Tuning a minibinder against a Bacillota toxin 35 domain protein

The chemical problem at this site was covering a hydrophobic patch ringed by charge. The target, a bacterial toxin 35 domain-containing protein from Bacillota, presented valine, isoleucine and leucine on its strands, with acidic residues and lysines close by.

Target: MYQQSVNDSDEDKPEDDSKETNKTLLLEQSQIYKELDNLSSNKIKHIIEGSKGSDHQWKKLVPNKNWNDIQRIIAEVMETGGDVPYKNTASKVKIINDELVQVVYAKMPNGRIRIGDAWVK

Starting binder: GFSDRDKALYRDVLRRARRKGNSEALRLADAFERFYRRVGDNGDDDDDAQAIFRWFMRKIRRLA

Predicted structure:
């Protein structure tokens, strides 16, 4: 017996916690690295250093703040992190070596992601 | 900072996580406590801190 595609319109309930992963974006590592490779040098510098008054604290995980290691952490967080809203967009968060890492990204209409920023909280 | 209600939820969730005692619950409880303290020390109470707070609450609650 096949089910009719009638309608979720007669139930307007929020999904429970067991369905929280329905919105989880599953990302392949290659897609994430492709987007990281597209970042400008100015964006990379901002991710590494932050701005005045807003240190991104990468030294807590990567003492020399080299981009290759930060990149690897960002990719891990994007691939396996949890979903947390961030302002008008989205983020992934993950605890890595006892530090909370947050990566901010936008989902583009064509399905691609754009990495916006990342830091250790 | 966090509201009185959030402080009460924080304490209850930490108590429950520590009572369960498995290594994942204990690591999450410790990370949550460090996050909570940093928010308090910095005076940070923006929407980002609240979203991360709710993420910790969900993650600890889902541990069996």
């Amino acid at each position: 017996m096949y089910q009719q595609s009638v309608n979720d319109s007669d139930e307007d309930k929020p999904e429970d916690d067991s369905k929280e992963t329905n919105k989880t974006l599953l990302l392949e590592q290659s897609q994430i690295y492709k987007e990281l490779d597209n970042l400008s040098s100015n964006k990379i510098k901002h991710i590494i250093e932050g701005s005045k008054g807003s240190d991104h604290q990468w030294k807590k995980l990567v003492p020399n703040k080299n981009w290759n290691d930060i990149q690897r952490i960002i990719a891990e967080v994007m691939e396996t992190g949890g979903d947390v809203p961030y302002k008008n967009t989205a983020s992934k968060v993950k605890i890595i070596n006892d530090e909370l890492v947050q990566v901010v990204y936008a989902k583009m209409p064509n399905g691609r992601i754009r990495i916006g920023d990342a830091w250790v909280k | 900072g966090f509201s009185d209600r959030d402080k009460a939820l924080y304490r209850d969730v930490l108590r429950r996580a520590r009572r369960k005692g498995n290594s994942e619950a204990l690591r999450l409880a410790d990370a949550f406590e460090r996050f909570y303290r940093r928010v308090g020390d910095n005076g940070d109470d923006d929407d980002d801190a609240q979203a991360i707070f709710r993420w910790f609450m969900r993650k600890i609650r889902r541990l069996a």

Every effect described here was calculated from the interface of a predicted structure, and nothing was measured.

Residues belong to the 64-residue binder unless marked as the target's. At the start, helix 3 laid Trp55 across target Val84, Val93, Ile95 and Leu100, while helix 2 reached target Asp98 and Glu99. Each mutant was made from the working design, the best so far, and its swaps were kept only where stated.

1. D48S likely made the binder neither appreciably tighter nor looser. On helix 3, Asp48 simply rested against target Tyr86, and serine did the same, so the charge apparently added little at this stage.

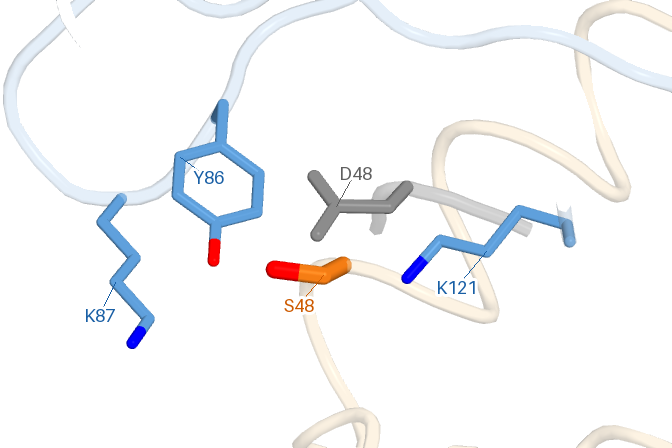
D48S beside target Tyr86, Lys87 and Lys121, with the old side chain gray, the new one orange and target residues blue. In every panel, a dashed line is a polar contact in that particular model; a bond that most other predictions lack is treated as absent in the text.

2. The sequence containing R27K+I52M was predicted to bind more loosely. Arg27 on helix 2 had only grazed target Asp98, whereas Ile52 on helix 3 had sat against target Leu100 and Lys121. No reliable pose emerged. Losing the branched isoleucine's fit is a plausible cause, though neither swap was tried alone.

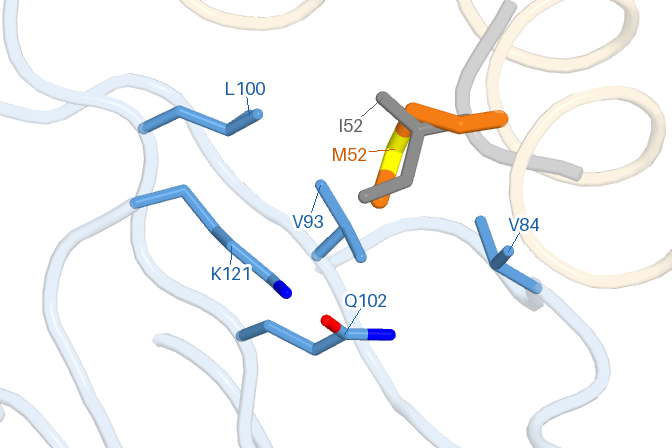
I52M with target Val84, Val93, Leu100 and Lys121.

3. Applied to the working design, D30T+A64L favored predicted binding, and both swaps were kept. Neither position 30 on helix 2 nor position 64 at the chain's end held a steady target contact before or after, so the contacts left the gain unexplained.

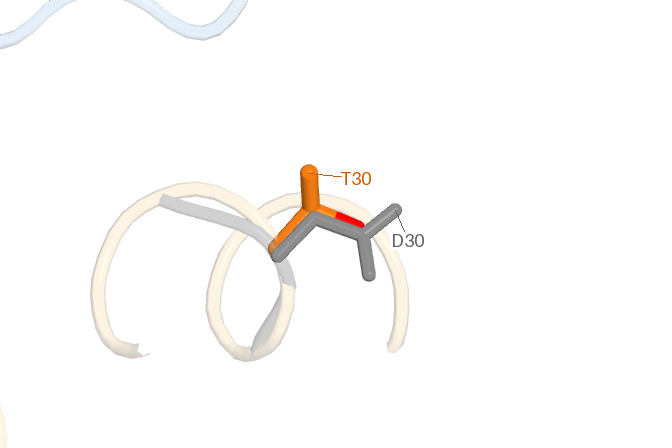
D30T, with the old binder laid onto the new pose and no target residue near enough to draw.

4. Between the working design and L28F+F56M, neither was clearly the better predicted binder. Phe28 on helix 2 leaned on target Ile95 as leucine had. On helix 3, Phe56 had covered target Ile95 and Leu100, but methionine only brushed the former, and Trp55 traded both for target Gly82. The patch seemed to tolerate some repacking.

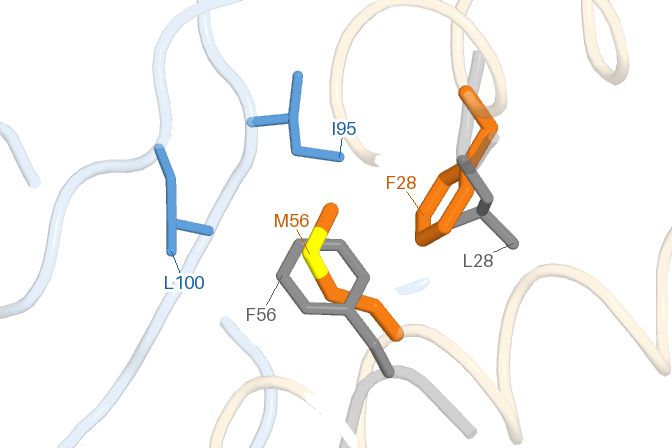
L28F+F56M with target Ile95 and Leu100.

5. For R34K, computed binding strength grew, and the swap was carried forward. Both side chains formed a salt bridge from helix 2 to target Glu99. Arginine had also hydrogen-bonded to the backbone of target Asp98, whereas lysine lay against that residue. The slimmer cation may have fitted this acidic edge better.

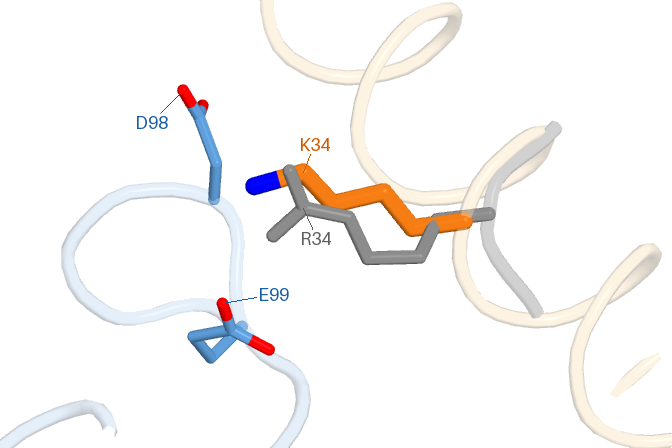
R34K with target Asp98 and Glu99.

6. When R38A was applied, predicted binding went down. From helix 2, Arg38 had paired with target Glu99, touched target Lys121 and hydrogen-bonded to its backbone. Alanine kept none of this, and those contacts apparently outweighed any repulsion from nearby target Lys60.

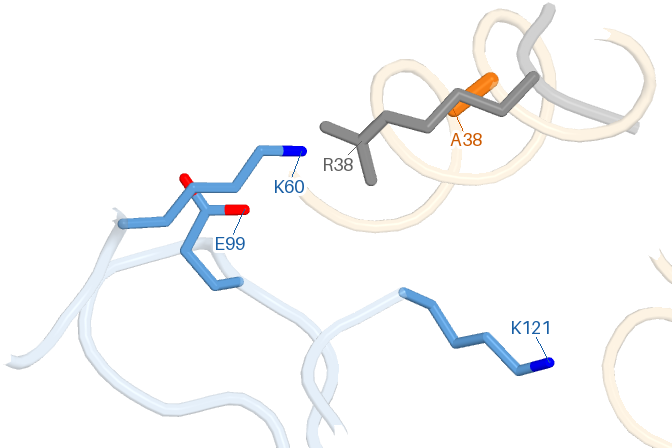
R38A with target Lys60, Glu99 and Lys121.

7. R27H+R38M+D44N+A51M likely made the binder far looser. The mutant could not be placed with confidence. Methionine could not reproduce the Arg38 salt bridge, and Ala51 on helix 3, which had just skimmed target Val84 and Pro85, gained bulk. Arg27 had made marginal contacts and loop residue Asp44 no steady ones, but no single swap could be blamed.

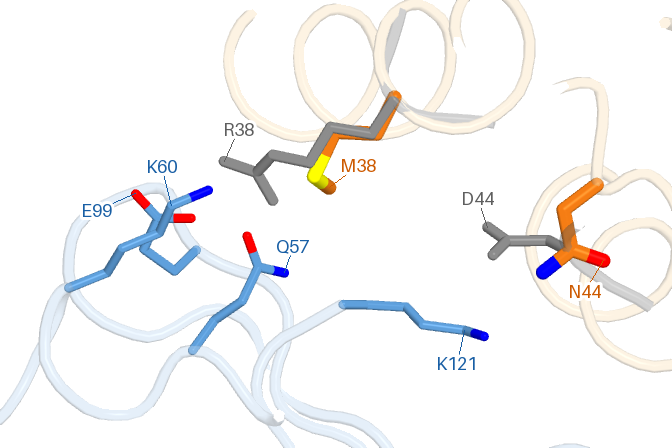
R38M+D44N laid onto the earlier design's pose, with target Gln57, Lys60, Glu99 and Lys121.

8. The sequence containing K34E bound far more loosely in the prediction, with no dependable pose. Lys34 had engaged target Asp98 and Glu99, so reversing its charge probably turned attraction into repulsion.

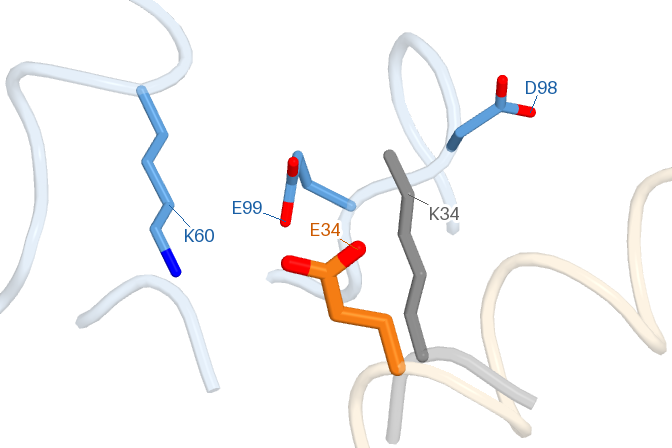
K34E laid onto the earlier design's pose, with target Lys60, Asp98 and Glu99.

9. A51V strongly disfavored modelled binding and left the pose uncertain. Alanine's light touch on target Val84 and Pro85 might look like room to grow, but the gap was probably too narrow for a branched side chain.

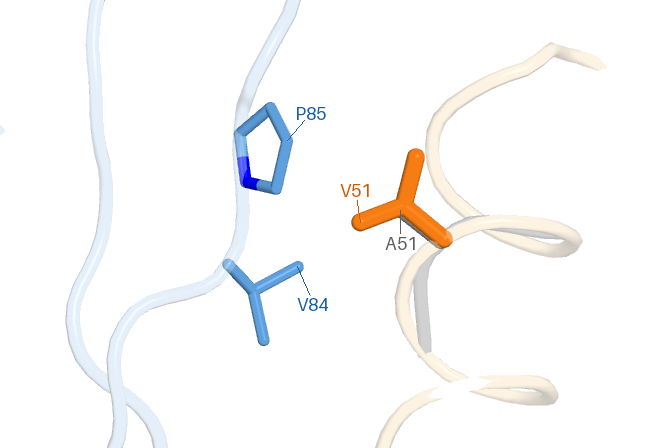
A51V laid onto the earlier design's pose, with target Val84 and Pro85.

10. Of the working design and E33G+D48V, the better predicted binder by far was the working design. By now Asp48 had acquired a hydrogen bond to target Gln102 and a salt bridge to target Lys121. Valine offered only packing, against target Tyr86 and Lys87, and Ile52 and Trp55 lost some of their earlier packing. Position 33 stayed off the target, although glycine could have weakened helix 2.

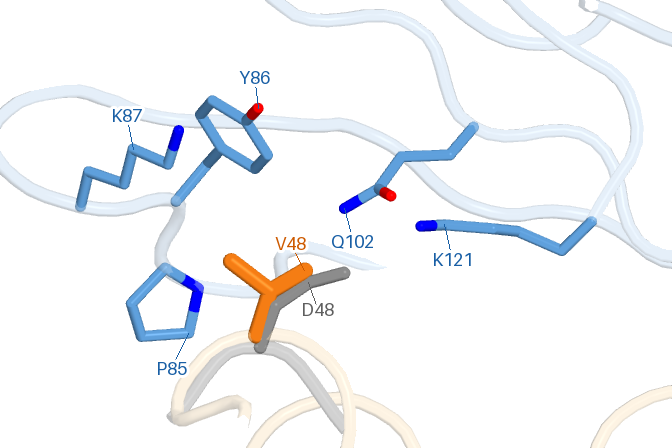
D48V with target Tyr86, Lys87, Gln102 and Lys121.

11. For A51F, computed binding strength shrank sharply. The ring did settle on target Pro85, but the binder shifted and Asp48 lost its bonds to target Gln102 and Lys121. As with valine, extra bulk seemed not to fit.

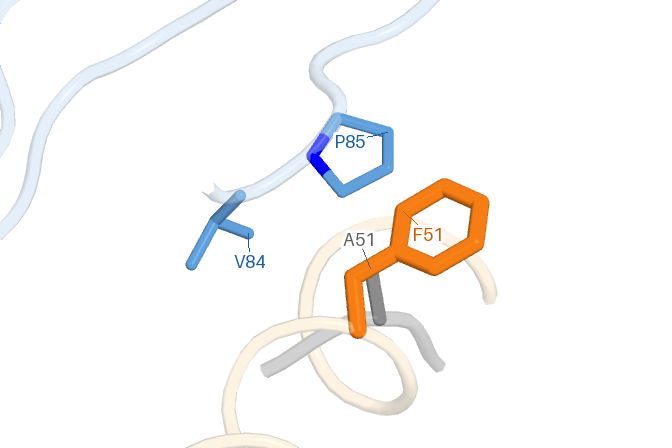
A51F with target Val84 and Pro85.

12. With D44L applied, expected binding went down steeply. Neither side chain held the target from this loop, and the only contact lost was between Lys34 and target Asp98, which hardly explained the drop. Aspartate may have supported the loop's shape.

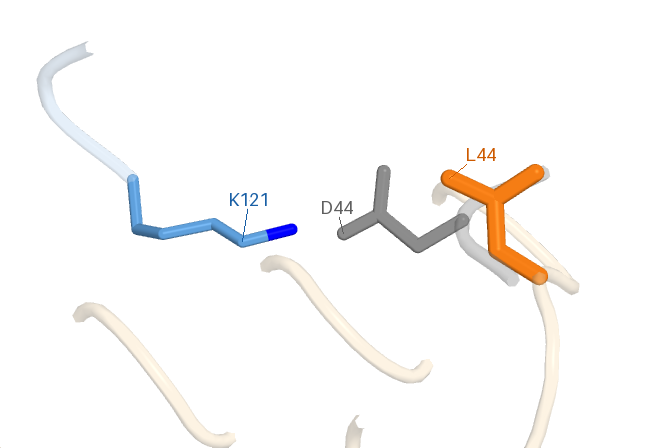
D44L with target Lys121.

13. R38I+A51F likely made a much looser binder, and no trustworthy pose was found. Isoleucine could not supply arginine's salt bridge to target Glu99, and Phe51 had already been costly alone, so the share due to Ile38 remained unknown.

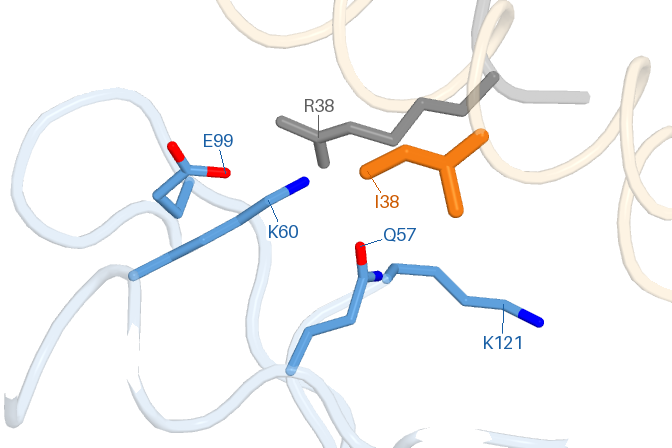
R38I laid onto the earlier design's pose, with target Gln57, Lys60, Glu99 and Lys121.

14. The sequence containing D48Q was modelled as binding far more loosely. Glutamine stayed against target Tyr86 but lost the bonds to target Gln102 and Lys121. That lysine paired with Asp44 instead and parted from Ile52. Unlike in the first mutant, Asp48 had a polar network to lose, which may explain the different outcomes.

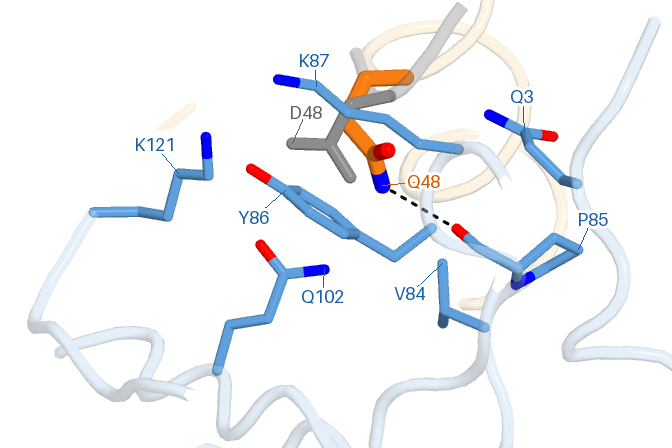
D48Q with target Tyr86, Lys87, Gln102 and Lys121.

15. L9E+R27V+D47E+A49N strongly favored predicted binding and became the working design. On helix 3, Asn49 hydrogen-bonded to target Lys121, where alanine had made no lasting contact. Val27 grazed target Ile95 and Asp98 as arginine had, while positions 9 (helix 1) and 47 (helix 3) stayed off the target. The new bond is a tempting explanation, but it was never isolated.

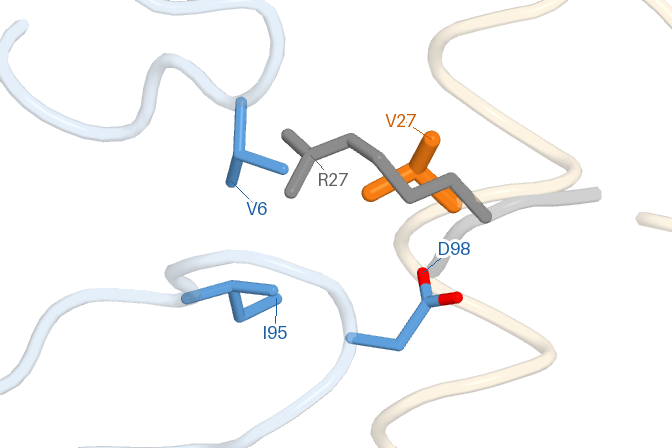
R27V with target Val6, Ile95 and Asp98.

16. Between the working design and V39H+G43E, the prediction clearly preferred neither. His39 on helix 2 reached target Lys121, which valine had not, and loop position 43 remained unengaged. Asp48 exchanged target Gln102 and Lys121 for a salt bridge and backbone hydrogen bond with target Lys87, perhaps an even trade.

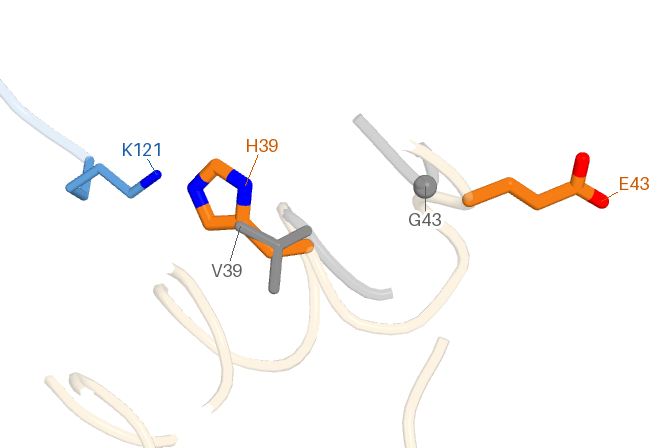
V39H+G43E with target Lys121.

17. For E24D+V27L+T30K+K59D, computed binding strength shrank greatly. Lys30 added a salt bridge to threonine's packing against target Asp98, but Lys34 lost its contact there, possibly through competition between the lysines. Leu27 no longer brushed target Ile95, and positions 24 (helix 2) and 59 (helix 3) had no steady contacts either way. The cause remained unclear.

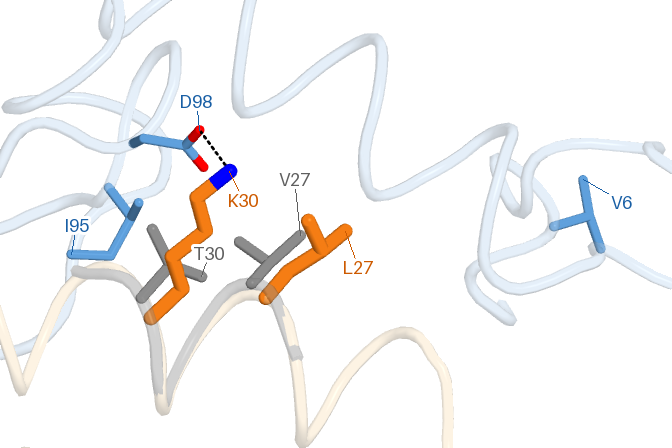
V27L+T30K with target Val6, Ile95 and Asp98.

18. When E24D+K59F was applied, predicted binding fell a long way. Neither position engaged the target before or after, yet Asp48 lost its bonds to target Gln102 and Lys121, suggesting an indirect effect. Aspartate suits helices less well than glutamate, but E24D was never tested alone.

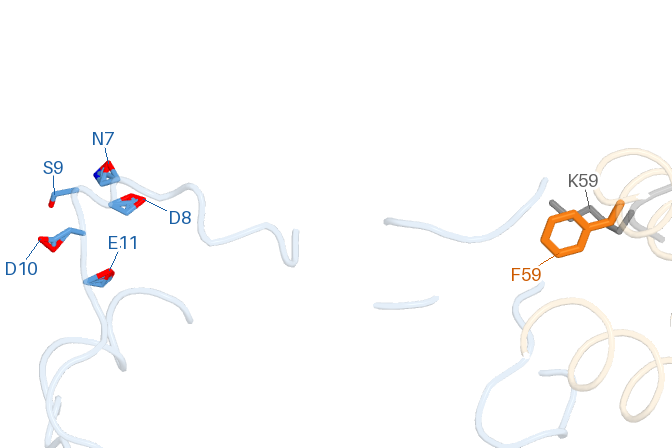
K59F with target Asn7, Asp8, Ser9, Asp10 and Glu11.

19. D48N+N49D+A51G+W55N likely made the binder looser. Asn55 gave up target Val93, Ile95 and Leu100, touching target Gly82 and Val84 and bonding to the backbone of target Asp83. The salt bridge to target Lys121 passed from position 48 to Asp49, and Gly51 lost touch with target Pro85. As the pose shifted, Leu28, Thr30 and Lys34 lost packing, while Phe32, Phe35 and Phe56 found new contacts on the hydrophobic patch, perhaps cushioning the loss.

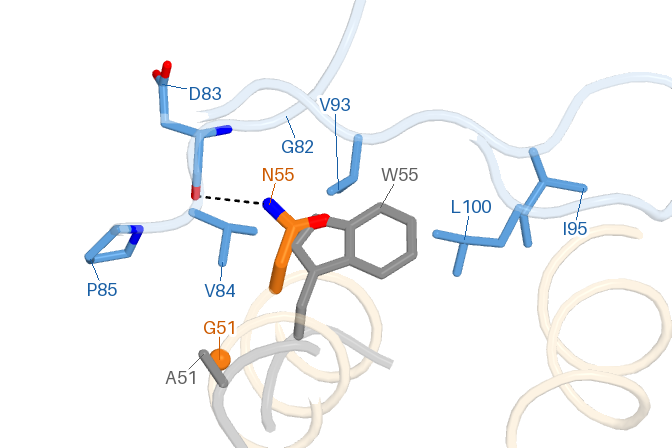
A51G+W55N with target Gly82, Asp83, Val84, Pro85, Val93, Ile95 and Leu100.

The best design overall was mutant 15, carrying L9E+R27V+D30T+R34K+D47E+A49N+A64L. It was predicted to bind far better than the start, with a confidently modelled interface.

Final binder: GFSDRDKAEYRDVLRRARRKGNSEALVLATAFEKFYRRVGDNGDDDEDNQAIFRWFMRKIRRLL

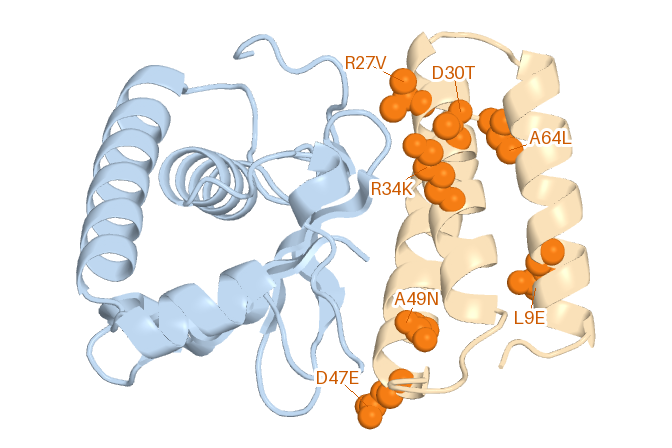
The final complex, with the target pale blue, the binder pale orange and side chains that differ from the start as orange spheres.

The predictions favored a hydrophobic center held between polar anchors. Leu28, Ala31, Ile52, Trp55 and Phe56 covered the target's strands, although none was swapped alone. At target Asp98 and Glu99, the preference was for positive charge, with lysine at 34 and arginine at 38. Around target Gln102 and Lys121, the later designs favored the short, acidic Asp48, joined in the best one by a hydrogen-bonding Asn49.

The swaps to avoid, by the same predictions, were an acid at 34, truncation at 38, leucine in place of loop residue Asp44, a neutral replacement for Asp48 once its network had formed, and side chains larger than alanine at 51.